User: What is the target?

Advisor: It is a cupin domain-containing protein from Pantoea, possibly a single domain of it. Its sequence is: MKPVLFTAQQQQDLSPWEPIASPLSEPCSMHRAAETEIAQYPGTSMGIWDCTPGIWRRGLMQREYCYFLSGHCFFTPDGGETLEIKAGDSIFFPQQTHGTWDVRETVRKAFFIMGDQPV

User: Where is the site? My starting nanobody is: QVQLVQSGGGLVQAGGSLRLSCAASVRTFSIYWLGWYRQAPGKQRELVADILSETIPGYADSGKGRFTISRDNAKNTVYLQMNRLKPEDTAVYYCHAEFSNKFGDGAWGQGTQVTVSS

Here is the predicted structure of the unmutated complex.
């Protein structure tokens, strides 16, 4: 298997803006992404993701690492303490994390979704 | 490809109860993030309740204290118990299932009309 390069040019090939499916506020947050899958590791991908302000529910079925390039938001895990996230911060989500996003300023994050594949 | 089939809607008087059901055609139901949404005429679709397989259910303010989401992994079914229904609960209700962290991988049920009369 060779390294997979995700170039800056590829990161600019963002999908159309789409509404978040699980909004708790109006106007609904909009999101978009540029993503590449790592075919040798099923369910594994990396990319760039943008999200506009809004409050919304999120279930994360997979482990995910995120580095925030810009913006300002909060994530509150169910039953847990609110985490403030600013540009330059990283966050790791264990699998089956359930919680609420509160996006205050449009965010851009680099993400790495880790496939949970059996042998 | 996941298919979600809903049942249990209908017409009910204010103060009444309904239970909505959503059955999934999958083998590993327990790993899915499940939710109930509703859309009233002229309004944006909104989250009502959600549940992830090993976490506490979440509720939007509109139904908190009156609505209960639950799942039966043996029957591949998610439920919404709606009590003390109000006319403002009138909407088409949809179930939804997410299978991965990738946005857009989810599936929607066909929708079920709930009508609450005064």
């Amino acid at each position: 298997m060779k390294p997979v390069l995700f170039t800056a040019q590829q990161q600019q090939d963002l999908s159309p803006w789409e509404p978040i499916a699980s909004p708790l506020s109006e106007p609904c947050s909009m999101h978009r992404a540029a993503e590449t899958e790592i075919a040798q590791y099923p369910g594994t991908s990396m990319g760039i993701w943008d999200c506009t302000p809004g409050i919304w529910r999120r279930g994360l079925m997979q482990r995910e690492y995120c580095y925030f390039l810009s913006g300002h938001c909060f994530f509150t895990p169910d039953g847990g303490e609110t985490l403030e996230i600013k540009a330059g911060d990283s966050i790791f989500f264990p699998q089956q994390t359930h919680g609420t996003w509160d996006v205050r300023e449009t965010v851009r994050k680099a993400f790495f979704i880790m496939g949970d594949q059996p042998v | 490809q996941v298919q979600l089939v809903q049942s249990g809607g209908g017409l009910v008087q204010a103060g009444g109860s309904l239970r909505l059901s959503c059955a999934a055609s999958v083998r590993t139901f327990s790993i899915y993030w499940l939710g109930w949404y509703r859309q009233a005429p002229g309004k944006q679709r909104e989250l009502v309740a959600d549940i992830l397989s090993e976490t506490i259910p979440g509720y939007a303010d509109s139904g908190k204290g009156r609505f209960t989401i639950s799942r039966d992994n043996a029957k591949n079914t998610v439920y919404l118990q709606m009590n003390r229904l109000k006319p403002e609960d009138t909407a088409v209700y949809y179930c939804h299932a997410e299978f991965s962290n990738k946005f857009g991988d989810g599936a929607w049920g066909q929708g079920t009309q709930v009508t609450v009369s005064s």

Advisor: The site spans the target's strand from Trp56 to Leu60, nearby strand residues including His31, Glu35, Glu37, Trp49, Gln96 and His98, and loops around Ala21 and Met61. Numbering is sequential along each chain, not by an antibody scheme. Every structure and binding outcome here is predicted rather than measured. Mutations are all in the nanobody, and each mutant is compared with the template, the best design so far.

User: What does N101R do to binding?

Advisor: It greatly weakens predicted binding. Asn101, in CDR3, hydrogen-bonds to the target's Arg58, Met61, Gln62 and Glu64. With arginine, no reliable complex emerges, perhaps because its long, charged side chain cannot fit beside Arg58.

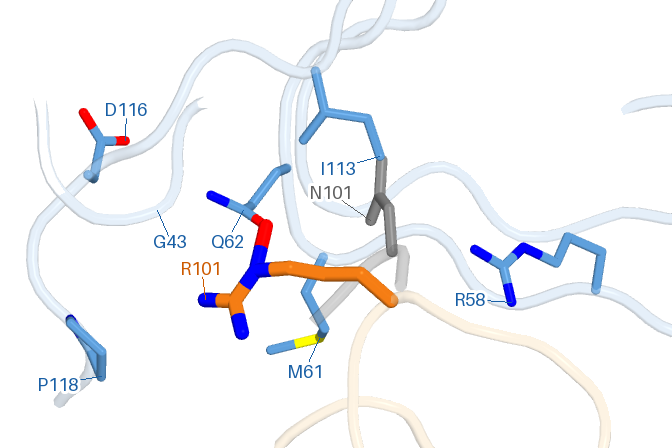
N101R near the target's Arg58, Met61 and Gln62, with the old side chain gray, the new one orange and target residues blue. Each close-up shows one of several predicted models, with close polar atoms joined by dashes; the discussion ignores those that don't recur across predictions.

User: Do I51Q, L52Y, G58D and N101L together improve recognition of the target?

Advisor: No, predicted recognition is far worse, with no dependable binding mode. In CDR2, Ile51 and Gly58 only graze the target, but Leu52 rests on its Met61, Gln96, Thr97 and His98. Tyrosine may crowd that spot, though no mutation can be singled out.

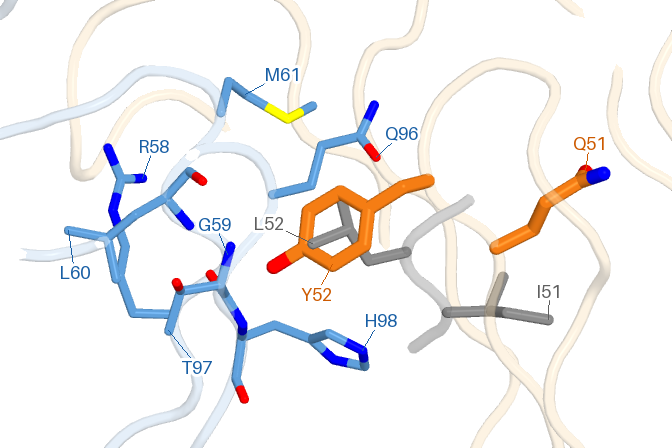
L52Y and I51Q near the target's Met61, Gln96 and His98.

User: Does binding survive I31V intact?

Advisor: Yes, it is predicted to stay about the same. Ile31, in CDR1, brushes the target's Met61 and Gln96, and valine still brushes Met61, so there is little to lose. The template stays.

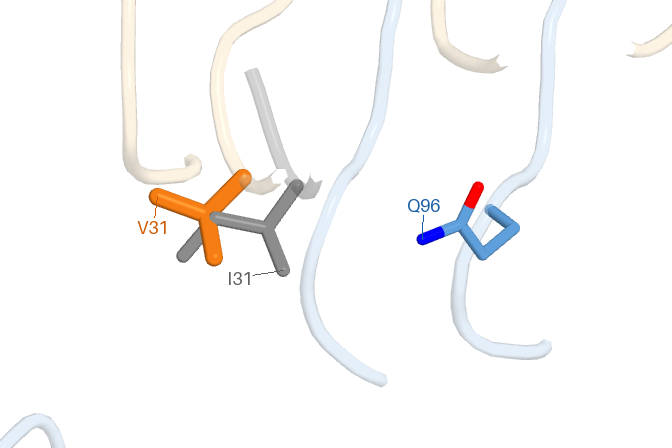
I31V beside the target's Gln96.

User: What does K102L do to binding?

Advisor: It weakens binding in the model. Lys102, in CDR3, lies against the target's Glu35 and forms a salt bridge with Glu37. Leucine settles on the target's Phe111 instead, which apparently cannot make up for the lost charge pairing.

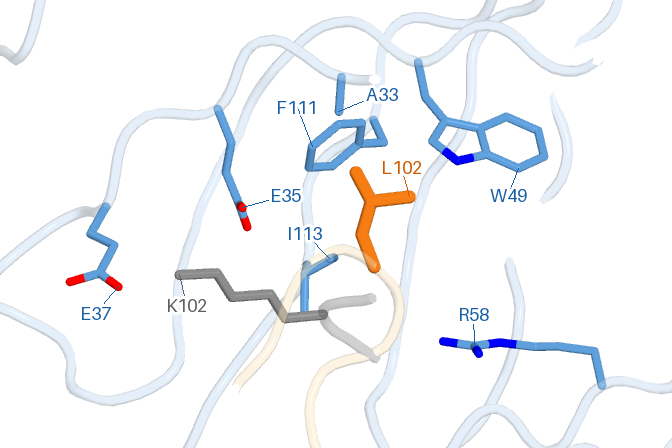
K102L with the target's Glu35, Glu37 and Phe111.

User: Does L52N confer improved recognition?

Advisor: No, computed recognition worsens. Of leucine's contacts with the target's Met61, Gln96, Thr97 and His98, asparagine keeps only His98, and the nanobody's Asp50 loses its hydrogen bond to that histidine. A polar amide seems a poor filler for this surface.

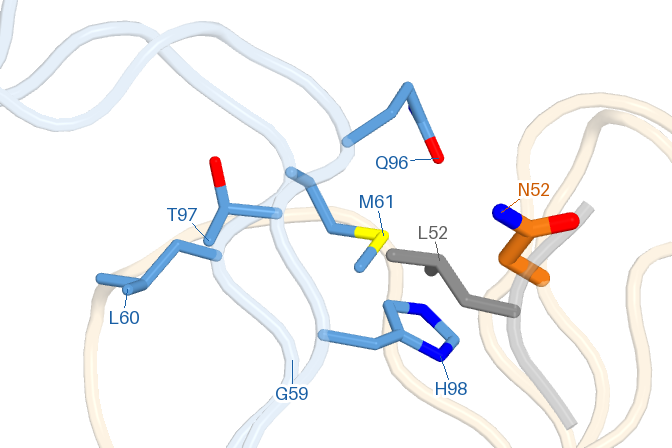
L52N among the target's Met61, Gln96, Thr97 and His98.

User: Does binding survive K102Q intact?

Advisor: No, it is expected to weaken. Glutamine leaves the target's Glu35 and Glu37 and hydrogen-bonds to the backbone of its Gly43. With leucine also falling short, this suggests the acidic patch needs positive charge, not merely a polar partner.

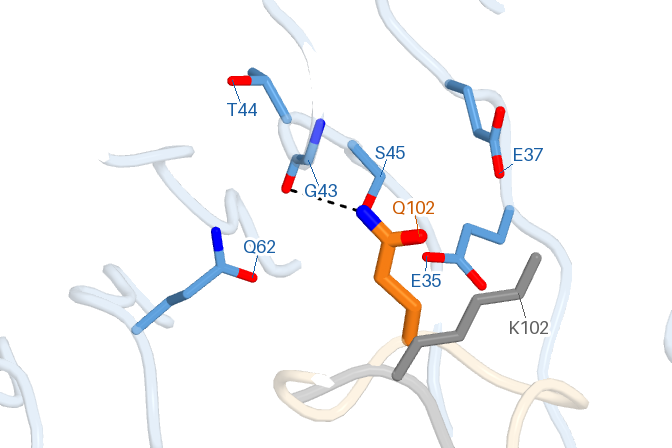
K102Q with the target's Glu35, Glu37 and Gly43.

User: What does D50G do to binding?

Advisor: It sharply weakens predicted binding, leaving no trustworthy pose. Asp50, in CDR2, forms a salt bridge with the target's Arg57 and a hydrogen bond with His98. Glycine can supply neither, so that carboxylate looks like an anchor.

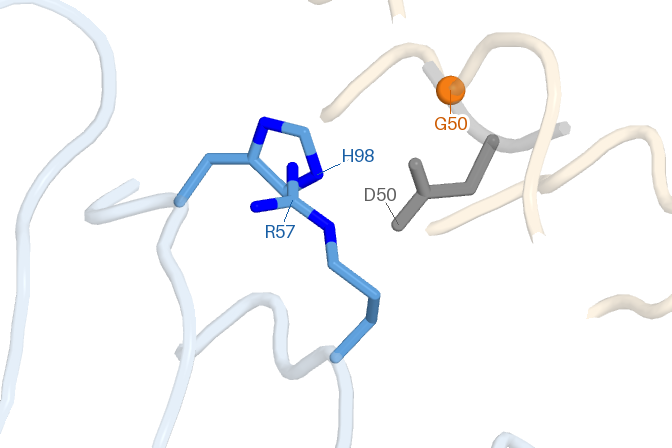
D50G facing the target's Arg57 and His98.

User: Does I31A improve recognition?

Advisor: Yes, predicted recognition improves, and this mutant becomes the template. Alanine skims the target's Met61 and Gln96 just as isoleucine does, while the nanobody's Leu52 gains contact with the target's Gly59. The contacts at position 31 itself do not explain the gain.

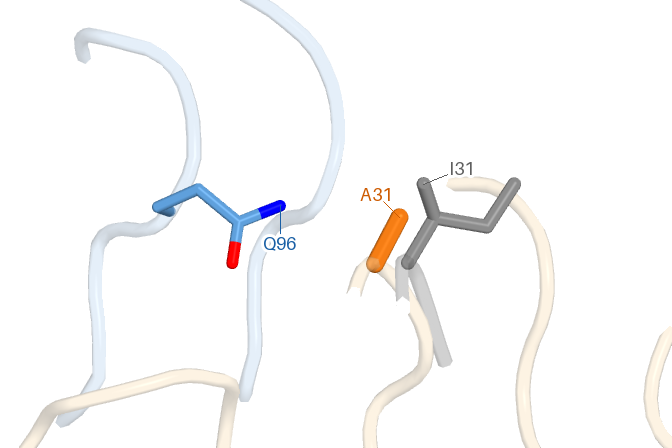
I31A beside the target's Gln96.

User: Does binding survive W33F intact?

Advisor: No, modelled binding weakens. Trp33, in CDR1, covers the target's Ser22, Arg57, Arg58, Gly59 and Met61. The smaller ring gives up Ser22 and Met61 and picks up His98. The nanobody shifts, and its Asn101 loses backbone hydrogen bonds to the target's Arg58 and Gln62. Its Asp50 also nears the target's like-charged Asp78. Either could contribute.

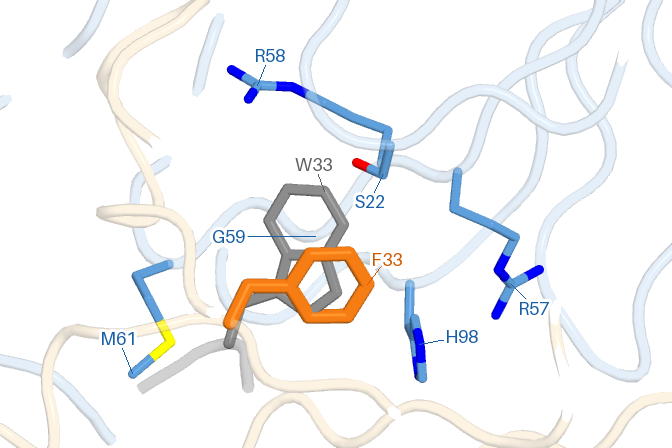
W33F over the target's Ser22, Arg57, Arg58, Met61 and His98.

User: What do W33F, P57T, N101L and G106A do together?

Advisor: They strengthen predicted binding and all enter the template. The pose shifts again, with Phe33 touching the same residues as before and the nanobody's Ile56 against the target's Gln96 and His98. Leu101 gives up most of asparagine's hydrogen bonds but lies on the target's Met61 and Gln62, with a backbone hydrogen bond to Gln62. Thr57 and Ala106 add only glancing contacts. Since W33F alone does harm, the benefit depends on its companions. Leucine may suit the shifted pose, but nothing isolates its effect.

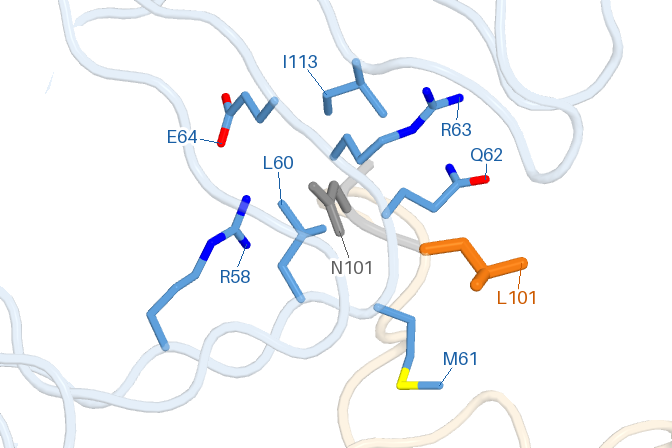
N101L beside the target's Leu60, Met61 and Gln62.

User: Do D50N, I56S, G58P and L101I confer improved recognition?

Advisor: No, computed recognition is much worse, and no convincing complex forms. Asn50 lacks the charge to pair with the target's Arg57, and Ser56 has less bulk to lay on Gln96 and His98. Proline restricts the CDR2 backbone, and isoleucine reshapes the side chain facing the target's Met61. Any of these could be responsible.

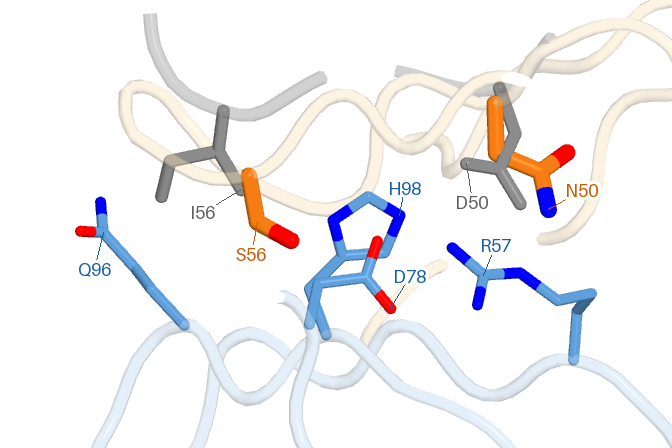
D50N and I56S, overlaid on the template's pose, near the target's Arg57, Asp78, Gln96 and His98.

User: Does binding survive A31L, F99Y, F103P and D105S intact?

Advisor: No, it is predicted to weaken greatly. Phe103, in CDR3, nestles among the target's Ile20, His31, Trp49, Trp56 and Arg58, whereas proline meets only Leu60. The other mutated positions have little or no target contact. Emptying that aromatic pocket is the likeliest cause, though it is not tested alone.

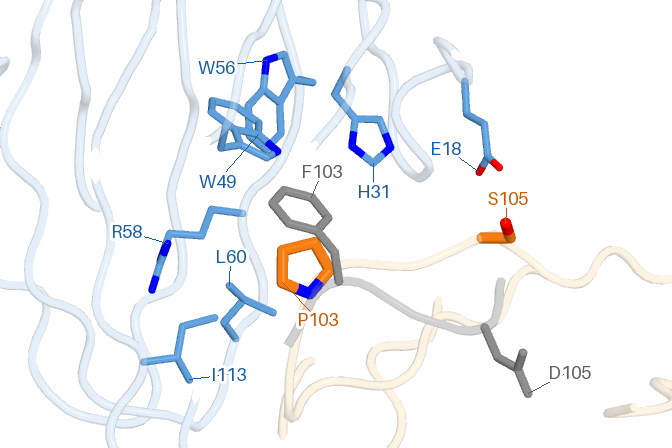
F103P and D105S with the target's Glu18, His31, Trp49, Trp56 and Leu60.

User: What does S53T do to binding?

Advisor: It strengthens modelled binding and is carried into the template. Ser53, in CDR2, has no lasting contact in the shifted pose, while threonine sits against the target's Met61 and Gln96. Its extra methyl group probably fills a small gap.

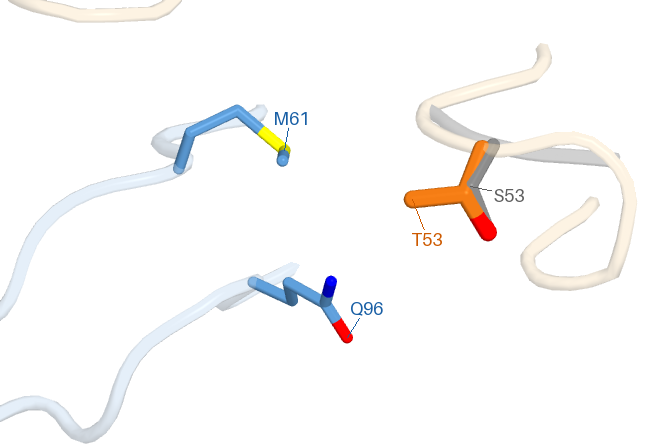
S53T next to the target's Met61 and Gln96.

User: Does L52W improve recognition?

Advisor: No, predicted recognition is far worse, with no credible pose. Leu52 now fits against the target's Gly59, Met61 and Gln96, and tryptophan is probably too large. Alongside the asparagine and tyrosine mutants, this points to a medium-sized nonpolar side chain.

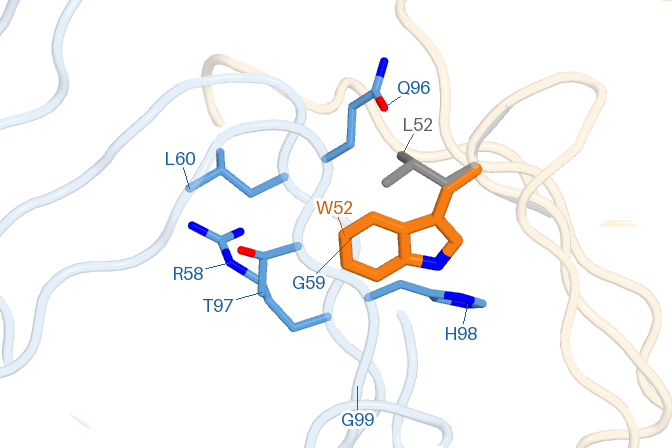
L52W, overlaid on the template's pose, near the target's Gly59, Gln96 and His98.

User: Does binding survive T57I, H96Y, S100L and K102Y intact?

Advisor: No, expected binding falls steeply. Tyr102 only grazes the target's Glu35 and Glu37, where lysine forms salt bridges. Tyr96 and Leu100 still touch the target but lose hydrogen bonds to the backbones of its Ala21 and Met61, respectively, while Ile57 remains peripheral. The lost charge fits the earlier Lys102 mutants, but the blame may be shared.

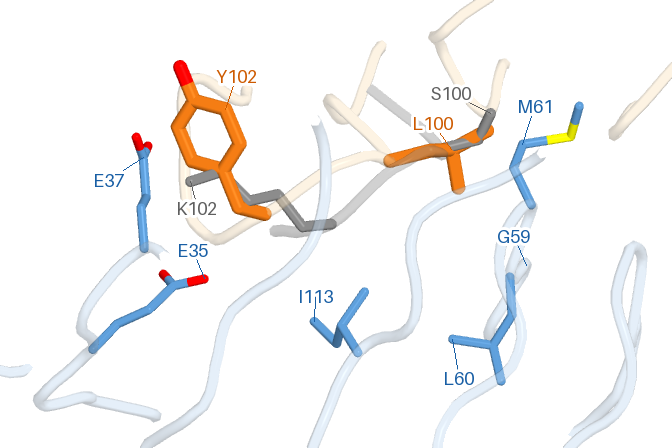
K102Y and S100L with the target's Glu35, Glu37, Gly59 and Met61.

User: What do T53S, T57V, L101I and F103V do to binding?

Advisor: They weaken it greatly in the prediction. Val103 merely brushes the target's His31, leaving the aromatic pocket largely empty. Ser53 and Ile101 both lose the target's Met61, and Ile101 also loses the backbone hydrogen bond to Gln62. Val57 changes little. These losses plausibly add up.

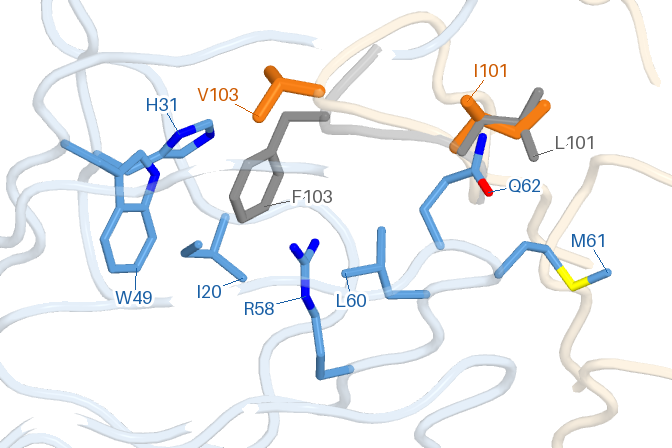
L101I and F103V near the target's His31, Trp49, Met61 and Gln62.

User: Do A31L, F33L, T55G and F103E confer improved recognition?

Advisor: No, modelled recognition is much worse, and no reliable pose is found. Positions 31 and 55 have no stable target contact in the template. Leu33 removes the ring lying along the target's Arg57 to Gly59, and Glu103 would put a charge into a largely nonpolar pocket. Both are suspects, but their effects cannot be separated.

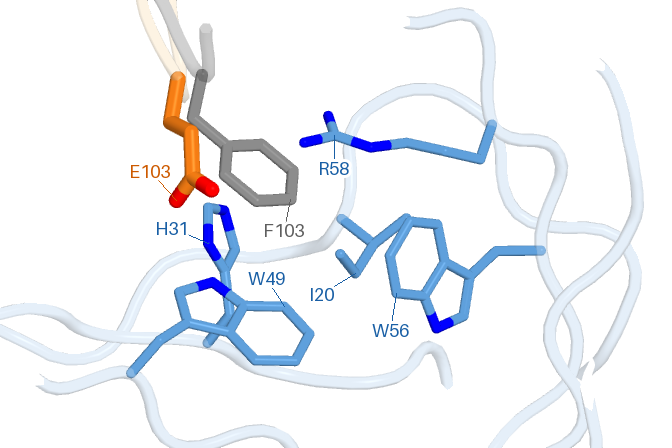
F103E, overlaid on the template's pose, among the target's Ile20, His31, Trp49, Trp56 and Arg58.

User: Does binding survive L101Q intact?

Advisor: No, predicted binding weakens. Glutamine still touches the target's Gln62 but loses the backbone hydrogen bond to it and the contact with Met61. In this pose, leucine's shape and nonpolar surface seem to suit the methionine better.

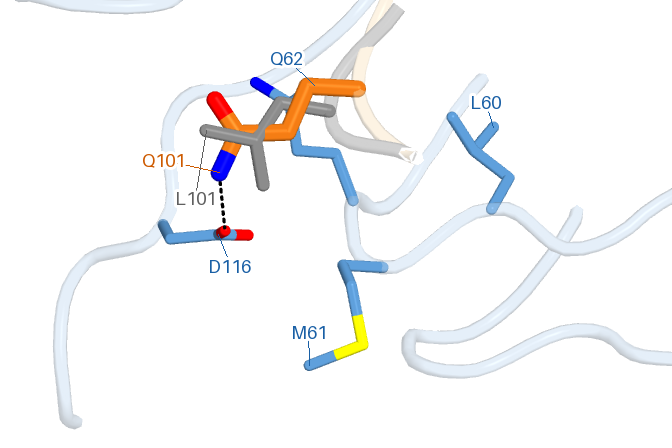
L101Q beside the target's Met61 and Gln62.

User: Which design is best overall?

Advisor: It is the template carrying I31A, W33F, S53T, P57T, N101L and G106A, predicted to bind far better than the start, with a confidently modelled interface. Its sequence is: QVQLVQSGGGLVQAGGSLRLSCAASVRTFSAYFLGWYRQAPGKQRELVADILTETITGYADSGKGRFTISRDNAKNTVYLQMNRLKPEDTAVYYCHAEFSLKFGDAAWGQGTQVTVSS

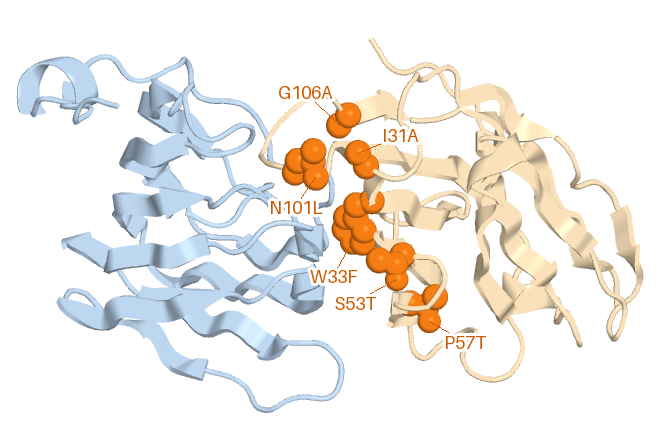
The whole final complex, with the target pale blue, the nanobody pale orange and side chains that differ from the start as orange spheres.

User: What does this target want from a binder?

Advisor: The predictions favor complementary charges: aspartate at nanobody position 50 for the target's Arg57 and His98, and lysine at 102 for its Glu35 and Glu37. They also favor phenylalanine at 103, in the pocket lined by the target's Trp49 and Trp56, though that evidence comes from combined mutations.

Around the target's Met61 and Gln96, they favor modest side chains that pack closely: Leu52, Thr53 and Ile56, with a small alanine at the peripheral position 31. Phe33 and Leu101 do well within the combination that brings them in. The nanobody's His96, Glu98 and Ser100 add hydrogen bonds to the target's Ala21, Ser22 and Met61, respectively.

The predictions argue against removing the charge at 50 or 102, shrinking or charging 103, placing a bulky ring or polar amide at 52, putting arginine or glutamine at 101, and making W33F on its own.